Interviewer: The target is the fructosamine kinase FrlD from the Terrabacteria group, possibly just one domain of it: MKIAGIGDNVIDRYMNMGIMFPGGNAVNVAAHAALLGAEAAYVGSIGADREGKILKNALESLGVDLSQCIFDPEATTKKCDVNVIDGERHYIGCDLGTKWAHTMTIRTEDVEYLKTFDVIHTSCNAKLHEDVYKLKDLTGMVTFDFSVKDKYRTEEFLNMTCPYLELGQFSCDHMEEPEIQELLKKVYAHGCKNVIATMGGRGQIFYNGSEFIKGKVYFVEPVDTMGAGDSYLAALIVSLLKKGWKKGVVLQADVIKAAMDDAAHYSSDNCLREGGFGFKNQIEE

The starting design is a 65-residue minibinder: MTREELIDRLRKLADHWLALKDQLEHVPDYIDGEEMAKIQRAYNRRKRAQVARKYARTKAALDAL

Computed backbone of the complex, before any changes:
Amino acid sequence: MKIAGIGDNVIDRYMNMGIMFPGGNAVNVAAHAALLGAEAAYVGSIGADREGKILKNALESLGVDLSQCIFDPEATTKKCDVNVIDGERHYIGCDLGTKWAHTMTIRTEDVEYLKTFDVIHTSCNAKLHEDVYKLKDLTGMVTFDFSVKDKYRTEEFLNMTCPYLELGQFSCDHMEEPEIQELLKKVYAHGCKNVIATMGGRGQIFYNGSEFIKGKVYFVEPVDTMGAGDSYLAALIVSLLKKGWKKGVVLQADVIKAAMDDAAHYSSDNCLREGGFGFKNQIEE
Amino acid sequence: MTREELIDRLRKLADHWLALKDQLEHVPDYIDGEEMAKIQRAYNRRKRAQVARKYARTKAALDAL
Repeated sequence: MKIAGIGDNVIDRYMNMGIMFPGGNAVNVAAHAALLGAEAAYVGSIGADREGKILKNALESLGVDLSQCIFDPEATTKKCDVNVIDGERHYIGCDLGTKWAHTMTIRTEDVEYLKTFDVIHTSCNAKLHEDVYKLKDLTGMVTFDFSVKDKYRTEEFLNMTCPYLELGQFSCDHMEEPEIQELLKKVYAHGCKNVIATMGGRGQIFYNGSEFIKGKVYFVEPVDTMGAGDSYLAALIVSLLKKGWKKGVVLQADVIKAAMDDAAHYSSDNCLREGGFGFKNQIEE
Repeated sequence: MTREELIDRLRKLADHWLALKDQLEHVPDYIDGEEMAKIQRAYNRRKRAQVARKYARTKAALDAL
């Protein structure tokens, strides 16, 4: 099975601890797909600085194909700085870097490269929503993380993206279940074939166009919850592919529930690791 | 470091400083709410000062050659 993540990348810096980790939604999905035994690729712009090398080396050590990445010698890596206090992250700020590091489109050569992939994953943060339509004729399925923000849930945004998606994910910790079910039906009505909402400790709700399927959380005492949603999504995609998911297949409730269970276990186990998928580095020195 | 390496580093630091100046005037989309925007603007100001100091040190190293 072949899974590609396309989008921006970041180095998350834990400033009070002096350590940093590679990250980004598309990067995390590609990394976890590789750890789960898939053929994984990442498509994005990788900076020429030390942080860019850390990200590149981490992905290469996992066997993630980077042959379609842009390596601009003028680009620096996006860095998001937090303090970790009593296990909680406190936002300090984000340095977007210079040029190309956070700007991308889906190029004609990207579409050609992606023809052999079973799943192509991106997110609202990649700012590729105007380009997703370019993937419509591929045999591969498109997955999209809509995140938490209302600006990615407008009628215009849903109309632009949903017709081309086989799975949409929404972060819904702040919502009650009736509101979530209403959202999932609306997203499906806009053309997204399968829709999942995550609710943190309350689990997940998946809508396949017919039924709502609830998922569990398997609590562990976490070391780091960075990228927990991304690890869940990667494991869900891999599990569904192993269970026969392909474009045009209507997923049955028992298959969905089993795949959500696999994903919940993987995500819980990943929280026992530092960083989104590991690769701890020292900040400067 | 060679003269060429120092000149290249100065150019990259100047580019970074200019990008951070532009970011002060254009709060990124992922920064929601007034409080987060205020935090991000303060961060951009501090980071720009850091980059300026690195530039000055690198310039001094080049001038010493």

Where do they meet?

Designer: The binder's two helices and connecting loop lie against target strands carrying Arg13, Asp81 and Tyr91 through Asp95. Nearby target loops contribute Glu74, Leu96, Thr98, Trp100, Lys149 and Lys151. All structures and outcomes here are computed predictions, judged at the interface, rather than measurements.

Interviewer: What does Ile31→Ala do in the binder's loop?

Designer: It is computed to be favorable and becomes the current lead. Ile31 rests against target Tyr91, whereas alanine has no lasting partner. Elsewhere, binder Leu20 gains contact with target Asp95, and binder Asp29 loses its salt bridge to target Lys127. A smaller side chain may let the binder settle differently, but the contacts offer no clear cause.

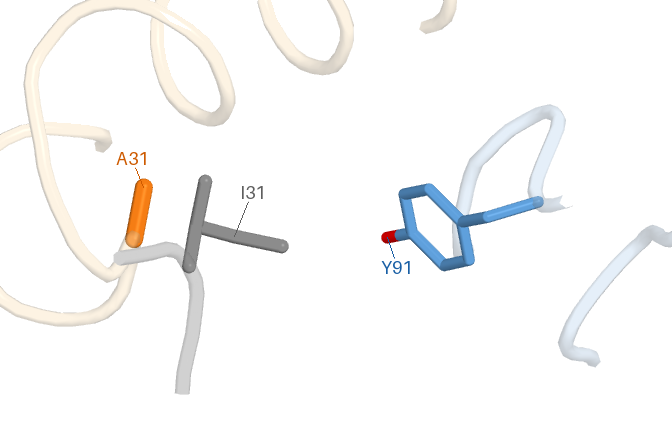
Ile31→Ala beside target Tyr91, with the old side chain gray, the new one orange and the target's residues blue. Each close-up shows one of several predicted models, with close polar atoms joined by dashes; some don't hold up in repeat predictions, and the text doesn't count them.

Interviewer: What about His26→Val in the first helix with Ile39→Phe in the second?

Designer: The pair is predicted to diminish binding greatly and is dropped. In the current lead, His26 lies against target Trp100 and Ile39 against target Tyr91. The variant cannot be placed reliably, so the cause could be either mutation or both.

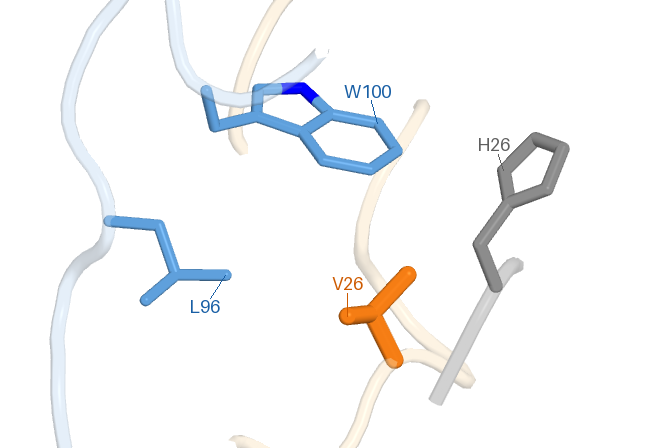
His26→Val with target Leu96 and Trp100.

Interviewer: How does Tyr43→Ser fare in the second helix?

Designer: It is computed to be highly unfavorable, so the current lead stands. Tyr43 hydrogen-bonds to target Asp81 and spreads across the target strand from Ile92 to Asp95. With serine, no dependable binding arrangement emerges. Serine keeps a hydroxyl, but probably lacks the reach and broad surface that the ring supplies.

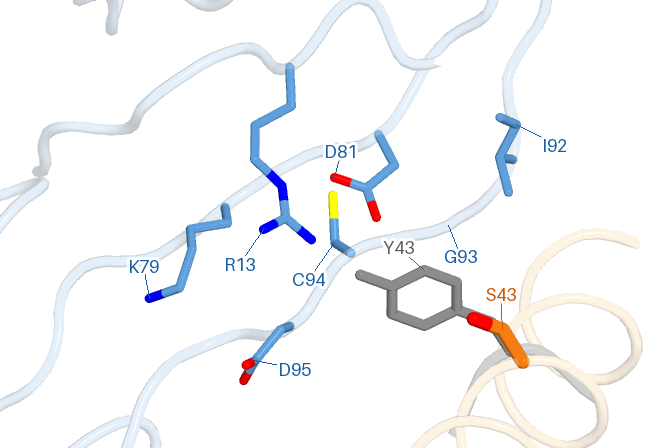
Tyr43→Ser laid onto the earlier design's pose, with target Asp81 and Ile92 through Asp95 among its neighbors.

Interviewer: And Asn44→Leu, one position along?

Designer: This mutation is predicted to boost binding and joins Ala31 in the current lead. Both side chains only graze target Cys94, while binder Gln23 gains a hydrogen bond to target Asp95. Leucine suits a helix better than asparagine does, so the benefit may be indirect.

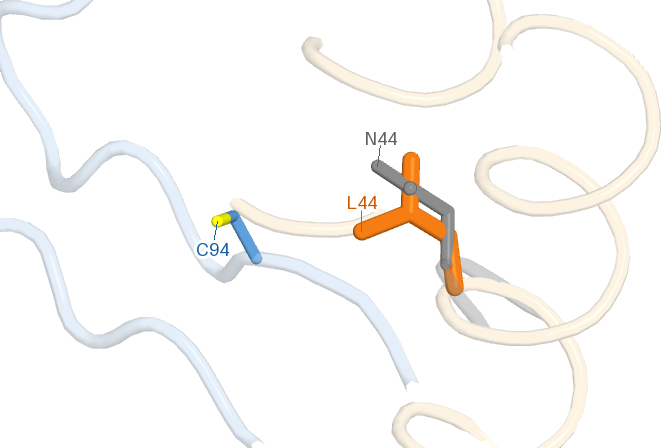
Asn44→Leu beside target Cys94.

Interviewer: What happens with Ala61→Glu, near the end of the second helix?

Designer: Predicted binding is essentially unchanged, and alanine stays. Neither residue makes sustained contact with the target, so the added charge has no evident partner there.

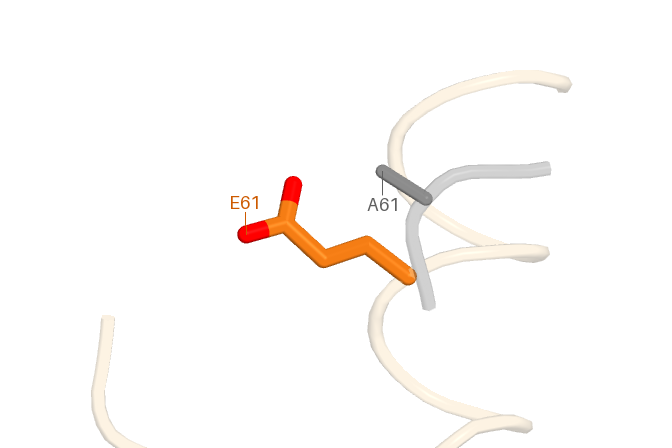
Ala61→Glu, with no target residue close enough to draw.

Interviewer: And Leu18→Lys in the first helix?

Designer: That is computed to be neutral and is not kept. It trades a hydrophobic side chain for a charged one, but neither engages the target.

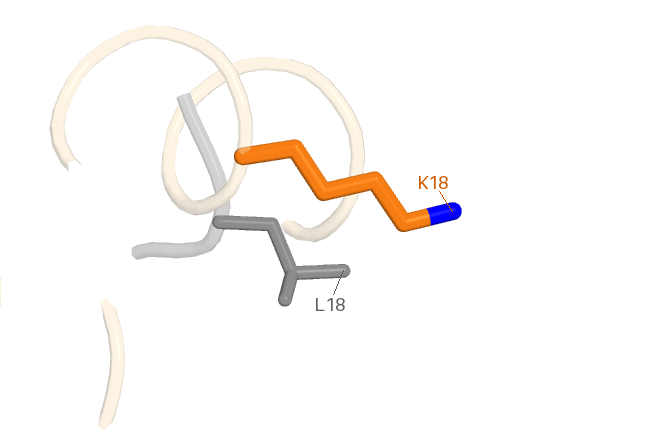
Leu18→Lys, with no target residue within drawing range.

Interviewer: How about Asp32→Glu in the loop together with Met36→Gly in the second helix?

Designer: The trial leaves predicted binding about level, and neither is adopted. Like aspartate, Glu32 forms salt bridges with target Lys149 and Lys151. Glycine gives up methionine's contact with target Tyr91, which suggests that contact is dispensable, although paired mutations can mask each other.

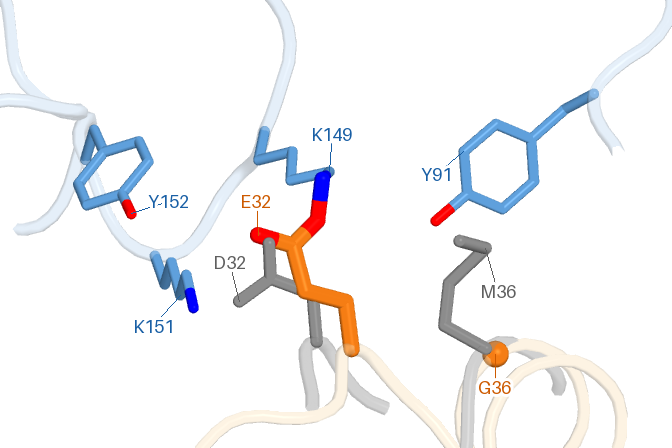
Asp32→Glu and Met36→Gly with target Tyr91, Lys149, Lys151 and Tyr152.

Interviewer: What comes of Tyr30→Val at the end of the first helix?

Designer: It is predicted to diminish binding, so tyrosine remains. Tyr30 nestles against target Leu96 and Trp100, while valine holds no stable contact. Its short, branched side chain probably cannot cover that hydrophobic patch as a ring can.

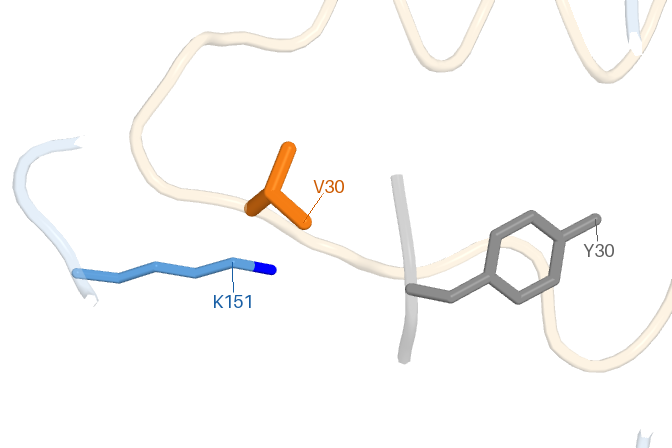
Tyr30→Val near target Lys151, with the old binder laid onto the new pose.

Interviewer: What does Tyr43→Ala do?

Designer: The result is computed to be strongly unfavorable, and the current lead is retained. The prediction finds no trustworthy placement for this variant. A methyl group cannot hydrogen-bond to target Asp81, and presumably leaves most of the neighboring strand uncovered.

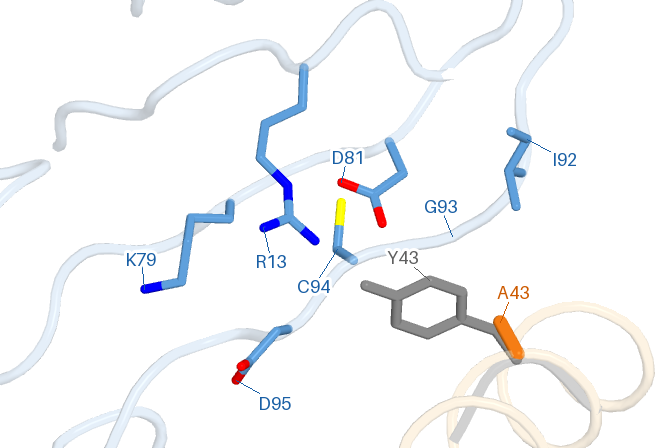
Tyr43→Ala superimposed on the earlier design's pose, near target Asp81 and Ile92 through Asp95.

Interviewer: And Asp22→Met in the first helix with Lys47→Gln in the second?

Designer: Together they are computed to be neutral and are left behind. Methionine still touches target Trp100 but loses aspartate's hydrogen bond to it. Glutamine removes a positive charge near target Arg13, and only brushes that residue and target Asp81. A lost bond and relieved repulsion might cancel, or both might matter little.

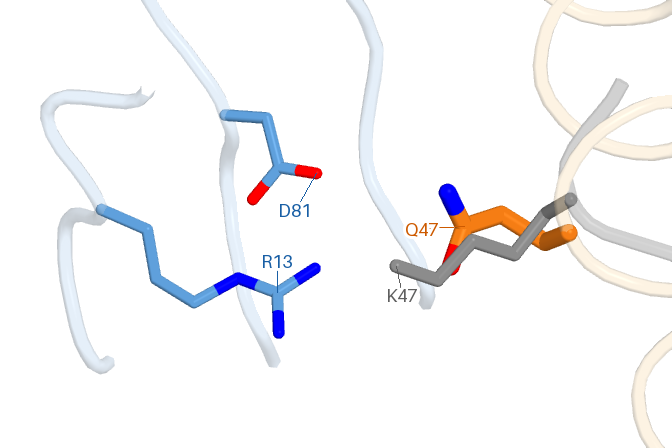
Lys47→Gln with target Arg13 and Asp81.

Interviewer: How does His26→Asn compare?

Designer: Binding is predicted to stay much the same, so histidine is kept. Asparagine also leans on target Trp100, suggesting that this contact does not require a ring.

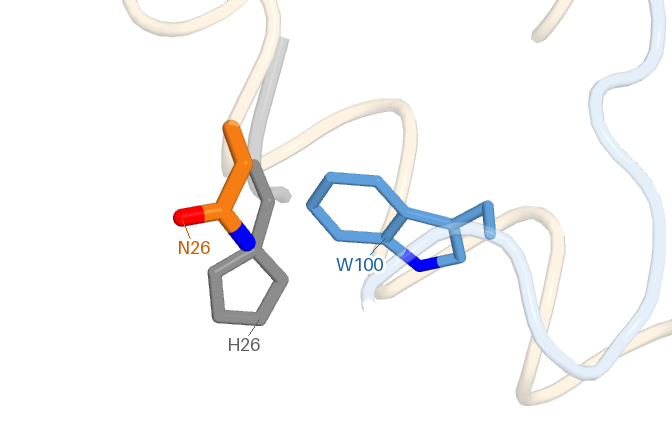
His26→Asn beside target Trp100.

Interviewer: What about Tyr43→Val?

Designer: It is predicted to diminish binding sharply and is set aside. As with serine and alanine, the binder's position becomes uncertain. Valine is hydrophobic, but seems unable to replace tyrosine's flat face on the target strand and its hydroxyl at target Asp81. These variants do not separate the two contributions.

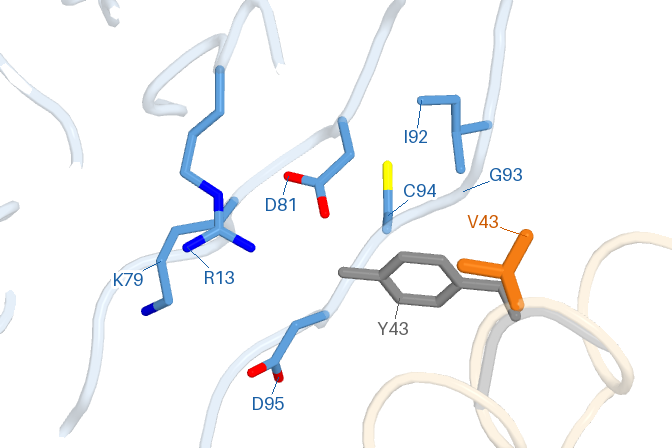
Tyr43→Val overlaid on the earlier design's pose, near target Asp81 and Ile92 through Asp95.

Interviewer: What happens with Asp15→Lys and Ala19→Ser, both in the first helix?

Designer: The pair is computed to be favorable, and both enter the current lead. Asp15 has no persistent contact just before this change, though in the starting design it sits near the likewise negative target Glu74. Lysine forms a salt bridge with that glutamate, while serine keeps alanine's contact with target Thr98. The charge pairing is a plausible explanation, but neither mutation is tested alone.

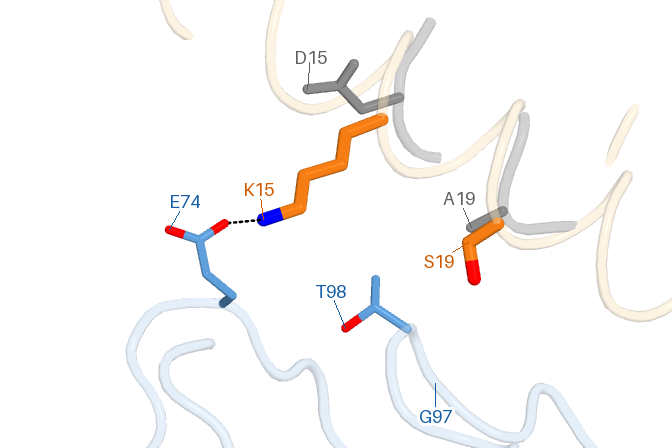
Asp15→Lys and Ala19→Ser with target Glu74, Gly97 and Thr98.

Interviewer: And Lys21→Arg in the first helix, combined with Ala61→Glu?

Designer: Predicted binding hardly moves, and neither is carried forward. Both positions lack a regular target partner before and after the swap.

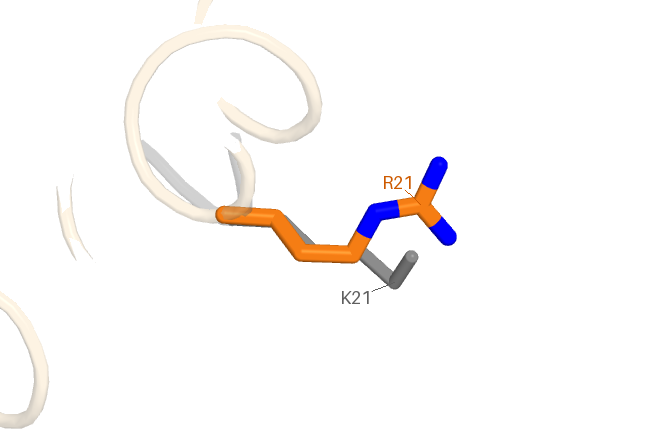
Lys21→Arg, with no target residue near enough to show.

Interviewer: How about Asp8→Glu and Asp63→Asn, toward opposite ends of the binder?

Designer: They are computed to be neutral, leaving the current lead as it is. Old and new side chains alike make no consistent contact with the target from these helical positions.

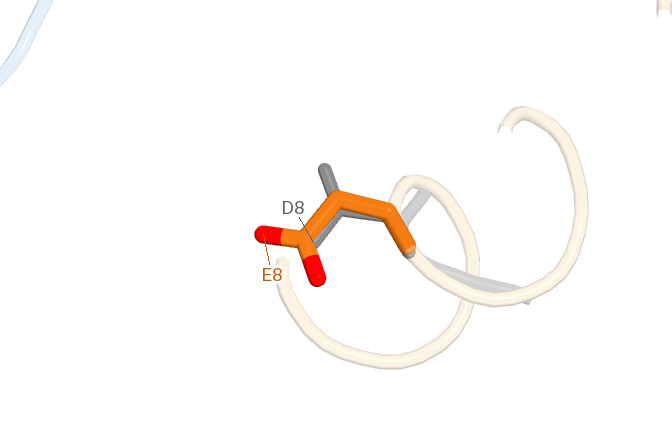
Asp8→Glu, with no target residue close enough to appear.

Interviewer: What does Met36→Asp do?

Designer: It makes no appreciable difference to predicted binding, and methionine stays. Aspartate only skims target Tyr91, where methionine sits against the ring. Taken with the glycine variant, this suggests that the contact contributes little.

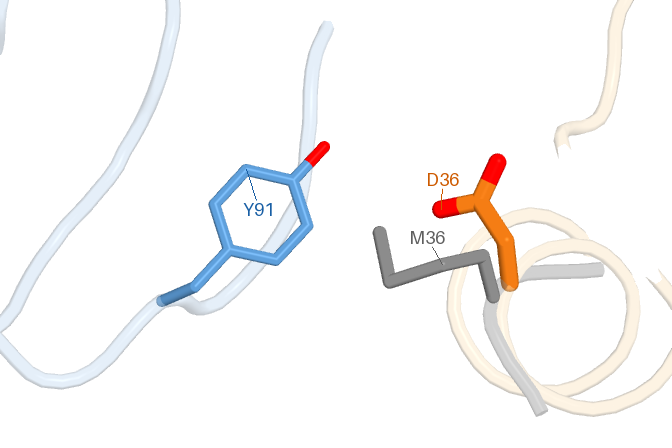
Met36→Asp beside target Tyr91.

Interviewer: And Ser19→Tyr with Tyr30→Ile?

Designer: That combination is computed to be very unfavorable and is discarded. Tyr19 keeps serine's contact with target Thr98, reaches target Gly97 and hydrogen-bonds to target Thr76. Ile30 still meets target Leu96 and Trp100, and binder Gln40 gains a hydrogen bond to target Tyr91. These contacts do not explain the loss, and neither mutation can be singled out. Added contacts need not mean a better fit.

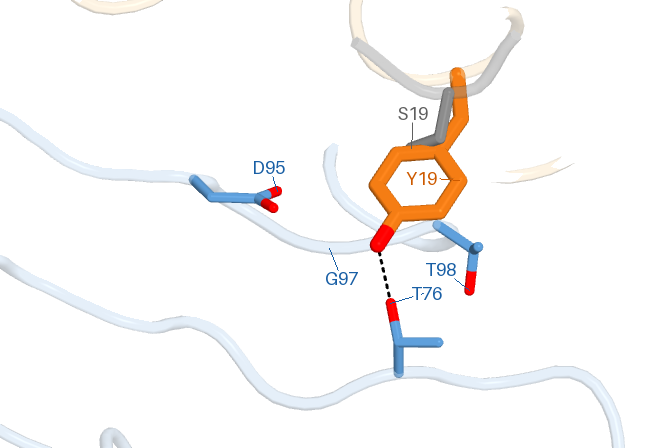
Ser19→Tyr with target Thr76, Asp95, Gly97 and Thr98.

Interviewer: Which design comes out best overall?

Designer: The one carrying Asp15→Lys, Ala19→Ser, Ile31→Ala and Asn44→Leu, which together are predicted to boost binding greatly over the start, with a confidently modelled interface. Its sequence is: MTREELIDRLRKLAKHWLSLKDQLEHVPDYADGEEMAKIQRAYLRRKRAQVARKYARTKAALDAL

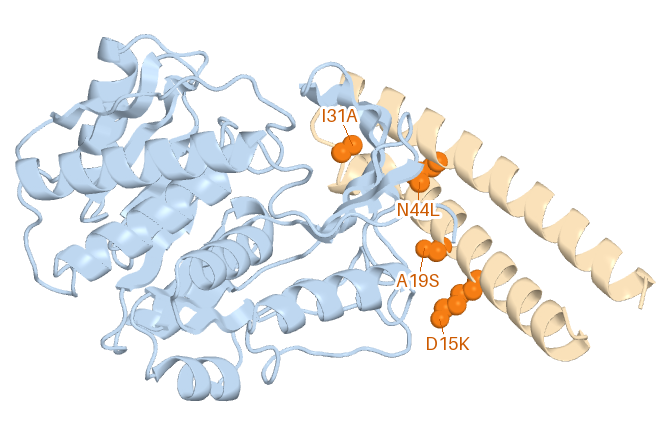
The final complex, with the target pale blue, the binder pale orange and the side chains that differ from the start as orange spheres.

Interviewer: So what does this target want from a binder?

Designer: The predictions most clearly favor tyrosine at binder position 43, covering the target's Ile92 to Asp95 strand and bonding to its Asp81. They also favor tyrosine at position 30, against target Leu96 and Trp100. Lysine at 15, facing target Glu74, is favored together with a small serine at 19. Alanine at 31 and leucine at 44 each help, probably indirectly.

The modelled interface also places an acidic residue at binder position 32 against target Lys149 and Lys151. Binder His16 and Gln23 hydrogen-bond to target Asp95, and binder Gln40 to the backbone of target Cys94, though no trial varies those three. Binder Asp22 and His26 meet target Trp100, and binder Ile39 meets target Tyr91.

The predictions argue against small side chains at 43, valine at 30, Val26 combined with Phe39, and Tyr19 combined with Ile30. They show little to gain from the swaps tried at position 36, or at 8, 18, 21, 61 and 63, which lack a steady partner on the target.